# Mutating a minibinder against a peroxiredoxin

The target is a thioredoxin-dependent peroxiredoxin from Alphaproteobacteria.

Target sequence: MKFAIPFVAASLALGFATPAMAALKVGDTAPNFTTEAALGGKTHSFTLATALKKGPVVLYFFPAAFTSGCTAEAHAFAEAAADFEKQGATLIGLTAGNAERIKEFSSVECRDKFPVGLATPATISGYDVALPQKAGWTNRTSYVIGTNGKIAYVLSEMKPEGHITGTLAAVKALKAKKG

Starting binder: MSEEEARRQLLQLFRAFLLPGEAERELESVVRIAGSAEELYQMFKTGDPRLKDLLIELAAREPDPEVREYKKRFYMDAFGVDEEALERAIREAQ

The two are predicted to dock like this:
């Protein structure tokens, strides 16, 4: 006499097979955070949830203050800052590399056009932006976060090209959908 | 790890700090003095102190002061090379 074998055990293994991606995906909940952010030679407390009450947030992570790639990216975001504001979006950069120089970097290279703050370990982990080659630092990843607190756009790319244009296009697309 | 894979991993690290073009050129310079990308990657991964000495030498040999300054900044930031050691070696070579 042969028994029917219960099917149940195979289903549980599939739930753990999904590997973590290098960044959060569109539709994921953006983790809240509070950090000190520098703008205009002064620091202020920045809280994501508070900023989202005003509009979408463009949150970009960059590896370190005052490296040539990060400086070029900061210049391009600074040039576009008025365009983001026109779309009702808040722009903020977060980094952990050369963090003692964030205040100087915000004035010199970001040209006082947008705030720059510390990416804390909890924020780095929550946004999945760790740089594998340098412990404690972030990779180069840009997010657009909608007012509903969900990731609307992500670009995770170590080259600085595309981060400004991609985030601006995503903010415009969010505004068009609301309109 | 293959030589090609080591190059890819190192290039991602260099691109965290350097512009396109700069990252490729600098990687070739450091690979050349380290012997291979596999050897460079191993030195980096294990924290081999010889890596910092090689980078100081590369900065000190650089005749272009603008390129020398970005090498100095990059080696400090990416590899933790001591600023005083870099500045001393540059002064002695100039």
């Amino acid at each position: 006499m042969k028994f029917a074998i219960p099917f149940v055990a195979a289903s549980l293994a599939l739930g753990f097979a999904t590997p973590a991606m290098a960044a959060l995906k569109v539709g994921d909940t953006a983790p809240n955070f509070t950090t000190e952010a520098a703008l205009g030679g002064k620091t202020h407390s920045f809280t994501l949830a508070t900023a989202l009450k005003k509009g979408p947030v463009v949150l970009y992570f960059f590896p370190a203050a005052f490296t040539s790639g990060c400086t070029a990216e900061a210049h391009a975001f600074a040039e576009a800052a008025a365009d983001f504001e026109k779309q009702g979006a808040t722009l903020i950069g977060l980094t952990a590399g050369n963090a003692e120089r964030i205040k100087e970097f915000s004035s010199v290279e970001c040209r006082d056009k947008f705030p720059v703050g510390l990416a804390t370990p909890a924020t780095i982990s929550g946004y999945d932006v760790a740089l594998p080659q340098k412990a404690g630092w972030t990779n180069r990843t840009s997010y657009v976060i909608g007012t509903n607190g969900k990731i609307a756009y992500v670009l995770s790319e170590m080259k600085p090209e595309g981060h400004i244009t991609g985030t601006l296009a995503a903010v415009k697309a969010l505004k068009a959908k609301k309109g | 790890m293959s030589e090609e894979e080591a190059r890819r991993q190192l290039l991602q690290l260099f691109r965290a700090f350097l512009l396109p073009g700069e990252a490729e050129r600098e990687l070739e310079s450091v690979v050349r003095i380290a012997g291979s990308a596999e050897e460079l990657y191993q030195m980096f991964k294990t924290g081999d102190p010889r890596l910092k000495d090689l980078l100081i030498e590369l900065a000190a040999r650089e005749p272009d002061p603008e390129v020398r300054e970005y090498k100095k900044r990059f080696y400090m930031d990416a590899f933790g090379v001591d600023e005083e050691a870099l500045e001393r070696a540059i002064r002695e070579a100039q």

All structures and binding effects described here are predicted by computer, and none has been measured at the bench.

## Trial 1

We mutate F to A at position 17, in the binder's first helix. The phenylalanine rests against target T67 and W137, while its backbone hydrogen-bonds to target S68 and G69.

The mutant should bind more avidly than the starting design, and it becomes the parent, the design on which further mutations are made. Alanine keeps all of these contacts, and binder A16 now reaches target W137 too. The site probably depends on a close backbone approach, which a small side chain makes easier.

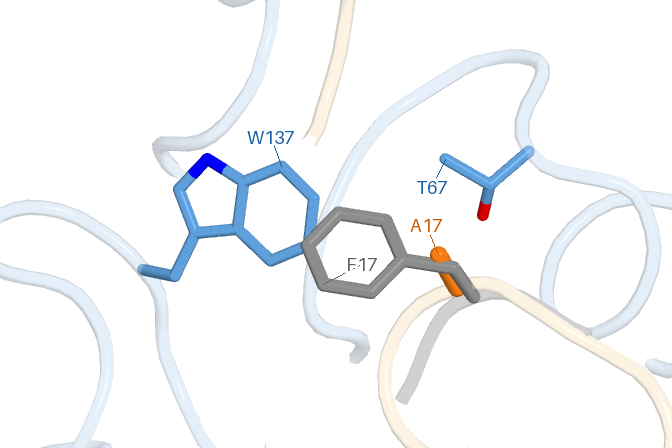
F to A at binder position 17, with the old side chain gray, the new one orange, and target T67 and W137 blue. Each close-up shows one of several predicted models, with close polar atoms joined by dashes; only those that persist from model to model count as bonds in the text.

## Trial 2

We change L to A at position 19, in the loop after helix 1, where the leucine lies against target G69.

Following this mutation, the complex is predicted to be far less stable, so the parent stays. No reliable binding pose emerges. Glycine leaves the target's backbone exposed, and leucine may cover it in a way that a lone methyl group cannot.

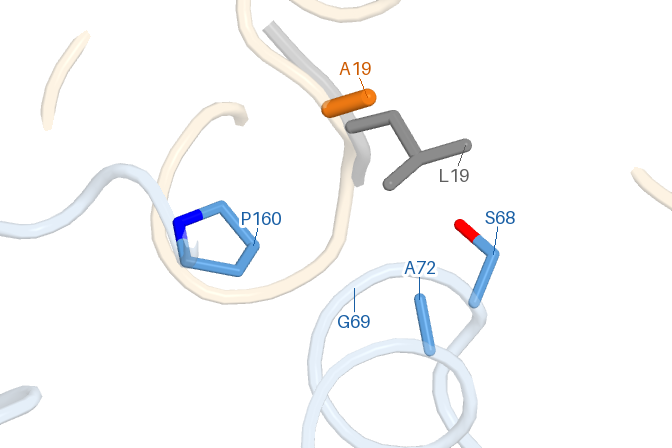
L to A at position 19, overlaid on the parent's pose, near target S68, G69, A72 and P160.

## Trial 3

In the same loop, we mutate L to F at position 18. This leucine only grazes target S68 and G69.

For this binder, the mutation is expected to hinder binding severely, and we discard it. The mutant has no dependable placement on the target. Such light contacts do not explain the loss, though a rigid ring might distort the loop beside binder A17.

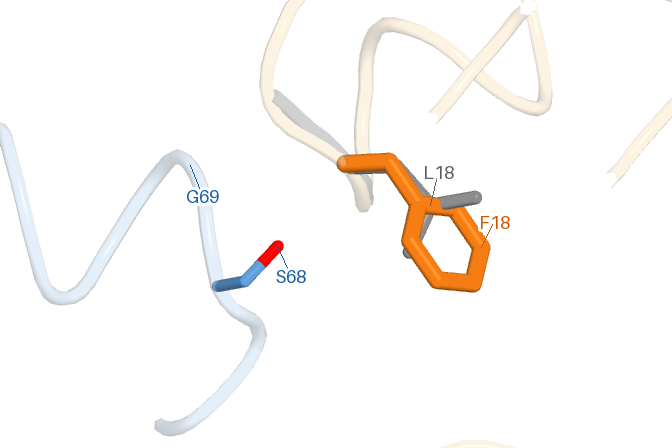
L to F at position 18, beside target S68 and G69.

## Trial 4

We pair R to A at position 15, in helix 1, with F to Y at position 44, in helix 3. The arginine brushes target R140 and M158, and the phenylalanine just reaches target Q133.

The binder with both mutations should bind more avidly than the parent, and replaces it. Y44 hydrogen-bonds to the backbone of target Q133, a plausible use of its added hydroxyl. A15 remains at the fringe, with no positive charge to repel target R140. Either mutation could contribute.

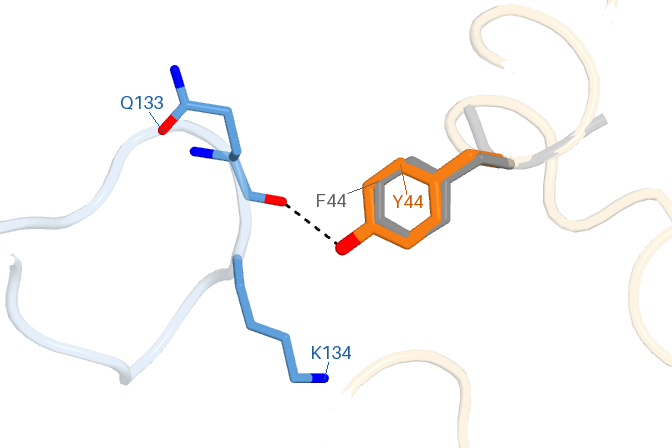
F to Y at position 44, with target Q133 and K134.

## Trial 5

We combine A to F at position 17 with Y to F at position 44. The alanine contacts target T67 and W137 and bonds through its backbone to S68 and G69, while the tyrosine bonds to target Q133.

With these two reversions, the modelled complex is much less stable, and neither is kept. F17 loses the backbone bond to target G69, and F44 can only lean on Q133. Hydrogen bonds gained elsewhere along helix 1 apparently do not compensate.

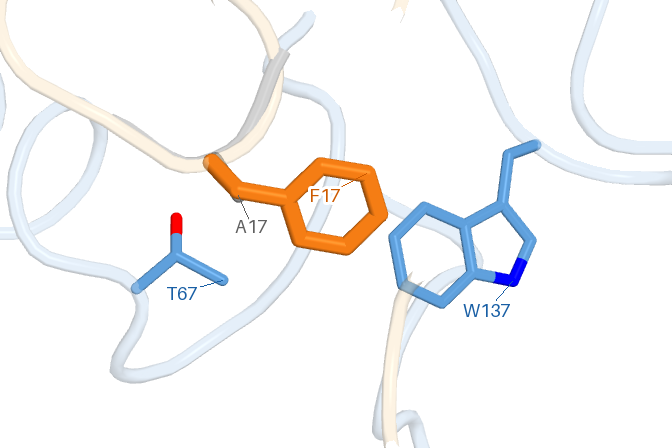
A to F at position 17, next to target T67 and W137.

## Trial 6

Now we make A to F at position 17 alone, replacing the alanine that sits against target T67 and W137 and bonds to S68 and G69.

The mutation is predicted to hinder binding, so the parent stands. The ring lies on target K134 and W137, the G69 bond disappears, and binder D77 loses its hold on target N98 and W137. Bulk here seems to disturb the fit. The loss is milder than in trial 5, which suggests that the Y44 hydroxyl matters as well.

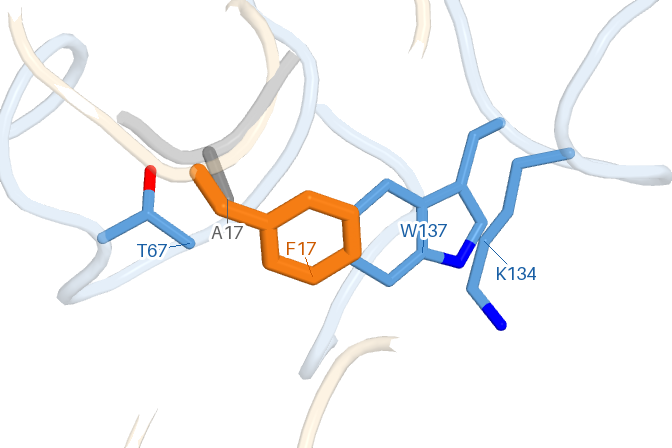
A to F at position 17, among target T67, K134 and W137.

## Trial 7

We try A to K at position 17, again replacing the methyl group beside target T67 and W137.

This binder should bind far less avidly than the parent and is set aside. It finds no convincing pose. Lysine is long, and its charge is costly to bury, so it probably suits this close approach poorly.

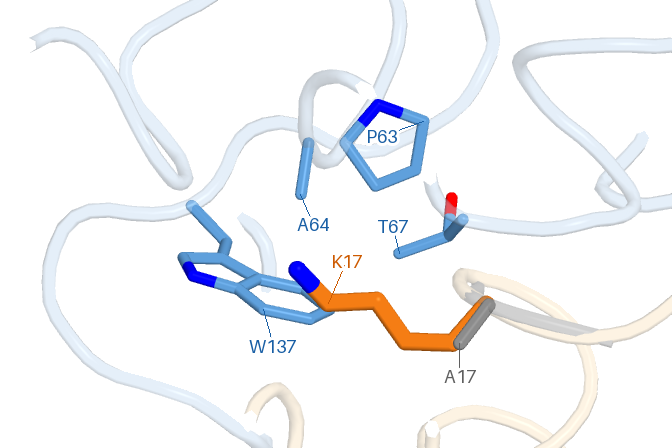
A to K at position 17, overlaid on the parent's pose, near target P63, A64, T67 and W137.

## Trial 8

We make A to D at position 17, L to D at position 19, and A to V at position 78, in helix 5. Binder A17 contacts target T67 through G69 and W137, L19 covers target G69, and A78 lightly touches target K134 and W137.

After these mutations, the computed complex is far less stable, and we keep the parent. D17 retains its backbone-to-backbone bonds but loses target W137 and another bond to S68, while D19 hardly reaches the surface. V78 gains a backbone hydrogen bond to target K134 and packs against W137. The aspartates are likely culprits, since both put charge where nonpolar groups sat, but this trial cannot apportion blame.

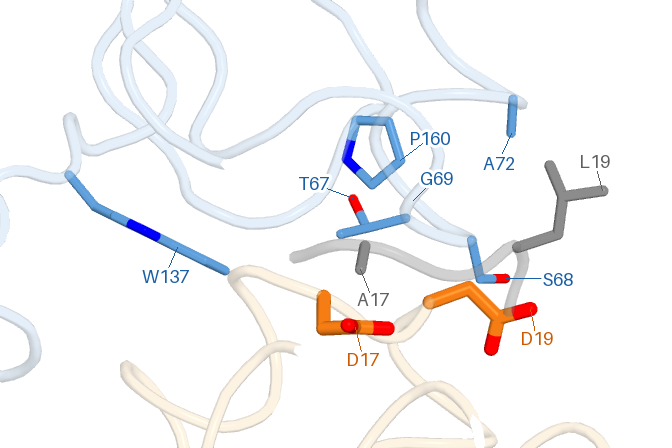
A to D at position 17 and L to D at position 19, with target T67, S68, G69, A72, W137 and P160.

## Trial 9

We mutate R to E at position 8, Y to W at position 41, and A to V at position 78. R8, in helix 1, and Y41, in helix 3, have no lasting target contact. A78 skims target K134 and W137.

Together, the mutations are predicted to help binding, and this design becomes the parent. W41 reaches target Q133, V78 packs against target W137 and bonds through its backbone to K134, and E8 stays clear of the target. Binder A17 and D77 give up W137, and P20 leaves target P160. The larger nonpolar side chains may fill gaps at the rim, although no single mutation can claim the gain.

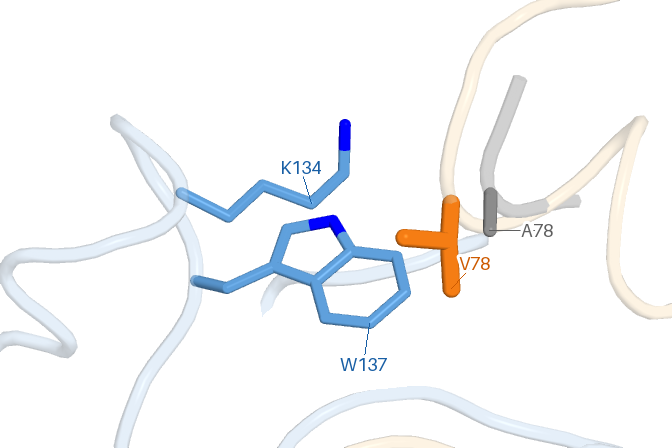
A to V at position 78, with target K134 and W137.

## Trial 10

We change A to W at position 16, where helix 1 nestles against target P63 and W137.

The mutant should bind much less avidly than the parent, so we drop it. Tryptophan touches a broad patch, including target P63, L131, N139, R140 and M158. However, binder A17 loses a bond to target S68, and W41 leaves target Q133. The large ring probably shifts the helix out of its seat, so more contact need not mean a better fit.

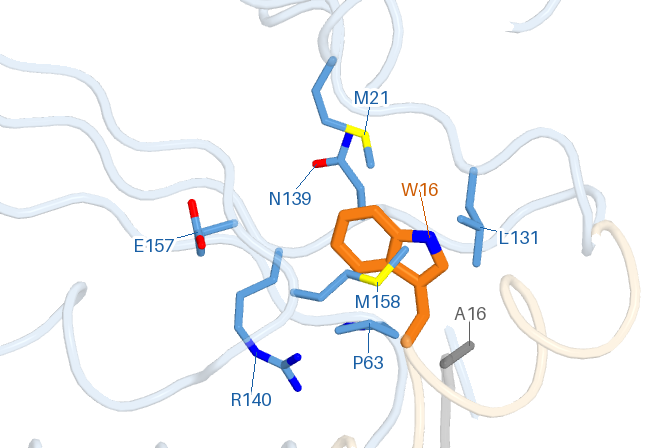
A to W at position 16, among target M21, P63, L131, N139, R140, E157 and M158.

## Trial 11

We make A to V at position 34, D to E at position 53, and R to Q at position 73. These lie in helices 2, 4 and 5, and none holds a steady target contact.

Following the mutations, the predicted complex is about equally stable, and the parent stays. The new residues also remain off the target, which likely explains the indifference. Binder P20 regains target P160 without evident benefit.

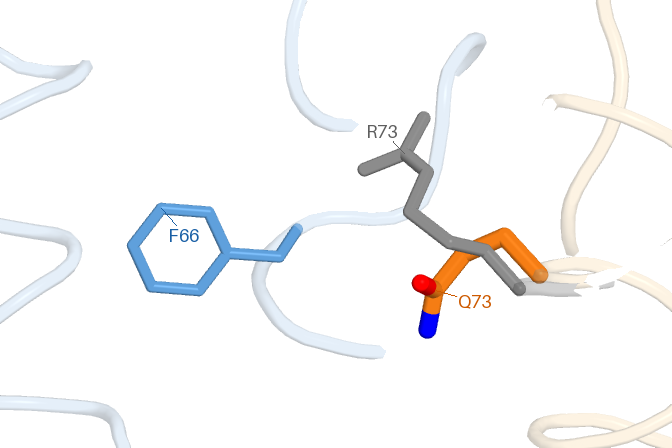
R to Q at position 73, with target F66.

## Trial 12

We mutate P to E at position 65, a helix 5 residue that does not engage the target.

For this binder, the mutation is essentially binding-neutral in the prediction and is not adopted. E65 makes no contact either, and is probably too distant for its charge to matter.

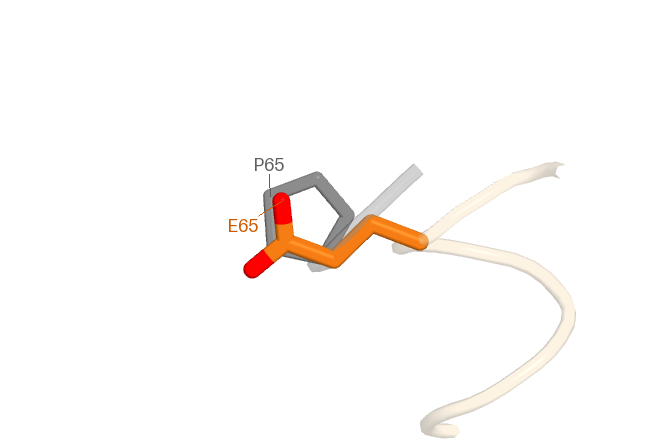
P to E at position 65, with no target residue close enough to draw.

## Trial 13

We combine A to V at position 16, Y to R at position 44, and D to N at position 77. A16 sits against target P63 and W137, and Y44 bonds to target Q133. D77, in helix 5, touches target T67 and hydrogen-bonds to N98.

This binder should bind far less avidly than the parent and is not kept. No trustworthy pose is found. Valine may crowd position 16, arginine brings positive charge near target K134, and asparagine may accept the N98 bond less well. These possibilities cannot be separated here.

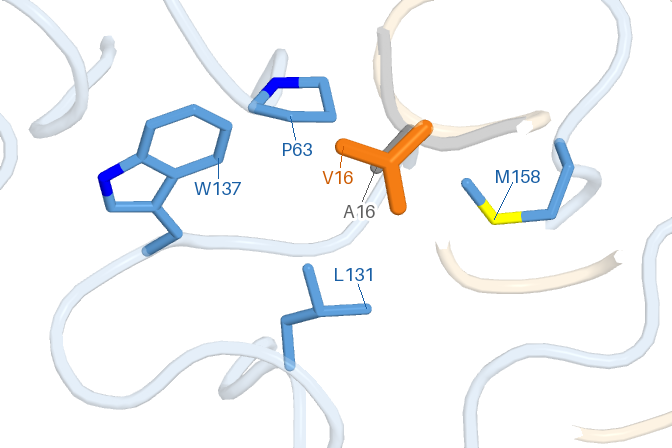
A to V at position 16, near target P63, L131, W137 and M158.

## Trial 14

At the start of helix 2, we change P to L at position 20 and E to V at position 22. The proline rests on target K159, and the glutamate hydrogen-bonds to target S68.

With this pair, the complex is expected to be much less stable, so the parent remains. The binder has no well-defined pose. Valine's side chain cannot hydrogen-bond, and losing proline may loosen the turn into the helix; either could be responsible.

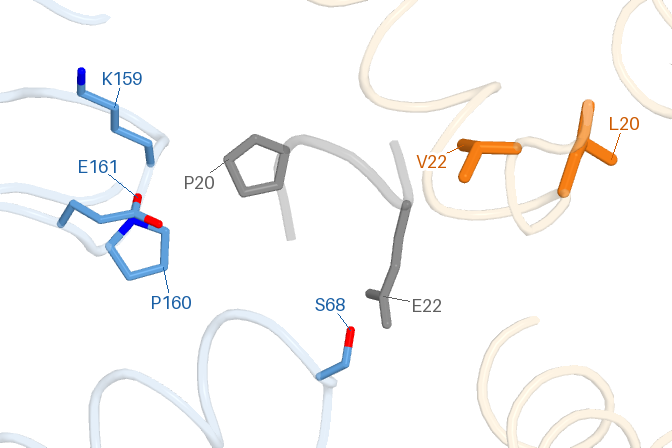
P to L at position 20 and E to V at position 22, overlaid on the parent's pose, near target S68, K159, P160 and E161.

## Trial 15

We make Q to H at position 12, A to M at position 16, and L to I at position 19. Q12, in helix 1, lies against target Q133, A16 against target P63 and W137, and L19 against target G69 and P160.

The combination is predicted to hinder binding greatly and is discarded. H12 adds target M158, M16 extends to target L131, N139 and M158, and I19 retains only glancing contacts. As in trial 10, binder A17 trades a bond to target S68 for one to T67. That echo suggests crowding at position 16, though isoleucine's different branching may also cost packing.

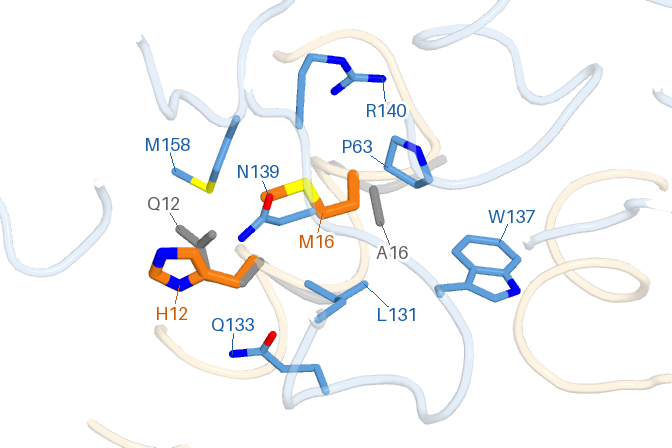
A to M at position 16 and Q to H at position 12, with target P63, L131, Q133, W137, N139, R140 and M158.

## Trial 16

We mutate A to I at position 15 and E to D at position 22. The alanine scarcely meets target R140 and M158, while the glutamate bonds to target S68.

The double mutant should bind far less avidly than the parent, which we retain. The binder shifts on the target, leaving I15 just touching target K159 and D22 without a steady partner. Aspartate may be too short to reach S68, or the bulkier isoleucine may force the move.

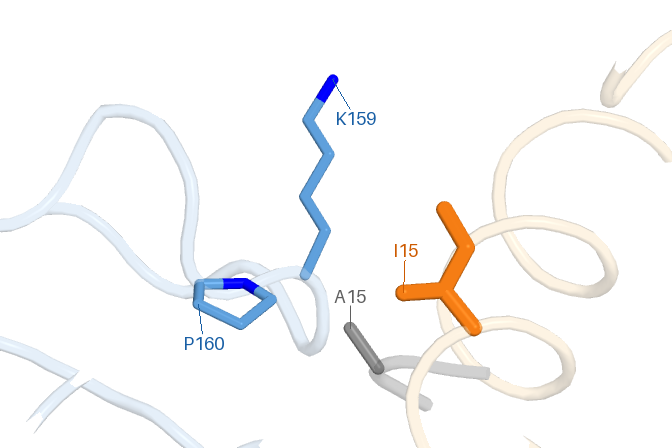
A to I at position 15, with the parent overlaid on the new pose, near target K159 and P160.

## Trial 17

We change D to S at position 48, in a loop, and P to E at position 65. Neither residue has a persistent target contact.

Following both mutations, the modelled complex is about as stable as before, and the parent stays. S48 and E65 also sit away from the target, consistent with the lack of effect.

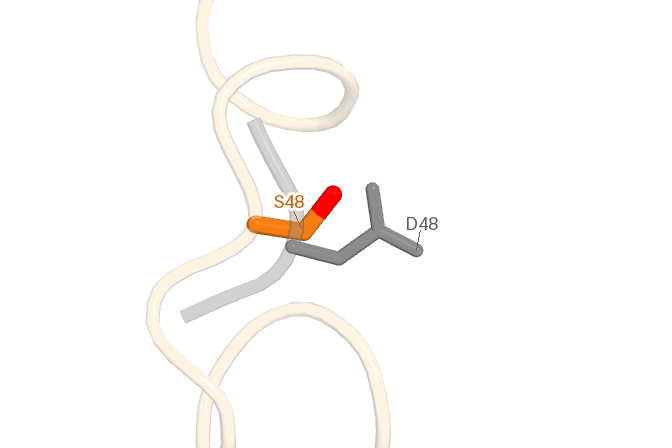
D to S at position 48, with no target residue near enough to show.

## The resulting design

The best design comes from trial 9. It carries R to E at position 8, R to A at 15, F to A at 17, Y to W at 41, F to Y at 44, and A to V at 78. It is predicted to bind far better than the starting design, with a confidently modelled interface.

Final binder: MSEEEAREQLLQLFAAALLPGEAERELESVVRIAGSAEELWQMYKTGDPRLKDLLIELAAREPDPEVREYKKRFYMDVFGVDEEALERAIREAQ

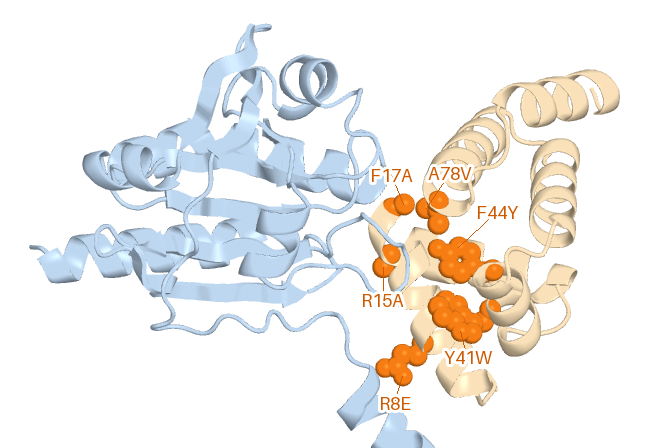
The whole final complex, with the target pale blue, the binder pale orange, and side chains that differ from the start as orange spheres.

## What this target wants

The predictions favor small side chains where helix 1 ends. Alanine at binder position 17 accommodates backbone bonds to target S68 and G69, and alanine at 16 fits against target P63 and W137. Every larger or charged replacement tried at these positions fares worse, alone or in combination.

Just beyond, they favor leucine at binder positions 18 and 19, the latter covering target G69 and P160. Proline at 20 and a glutamate at 22 that reaches target S68 also look worth keeping, although they are changed only alongside other residues.

Around target Q133, K134 and W137, the favored binder has a hydrogen-bonding tyrosine at 44 and nonpolar packing from W41 and V78, which arrive as a group with E8. Binder Q9, Q12 and L13 also meet target Q133, and D77 supplies a bond to target N98.

The predictions argue against adding bulk or charge at positions 16 and 17, shortening or charging position 19, and removing the hydrogen bonds of 22 and 44. The mutations tried away from the interface, at 34, 48, 53, 65 and 73, make little predicted difference.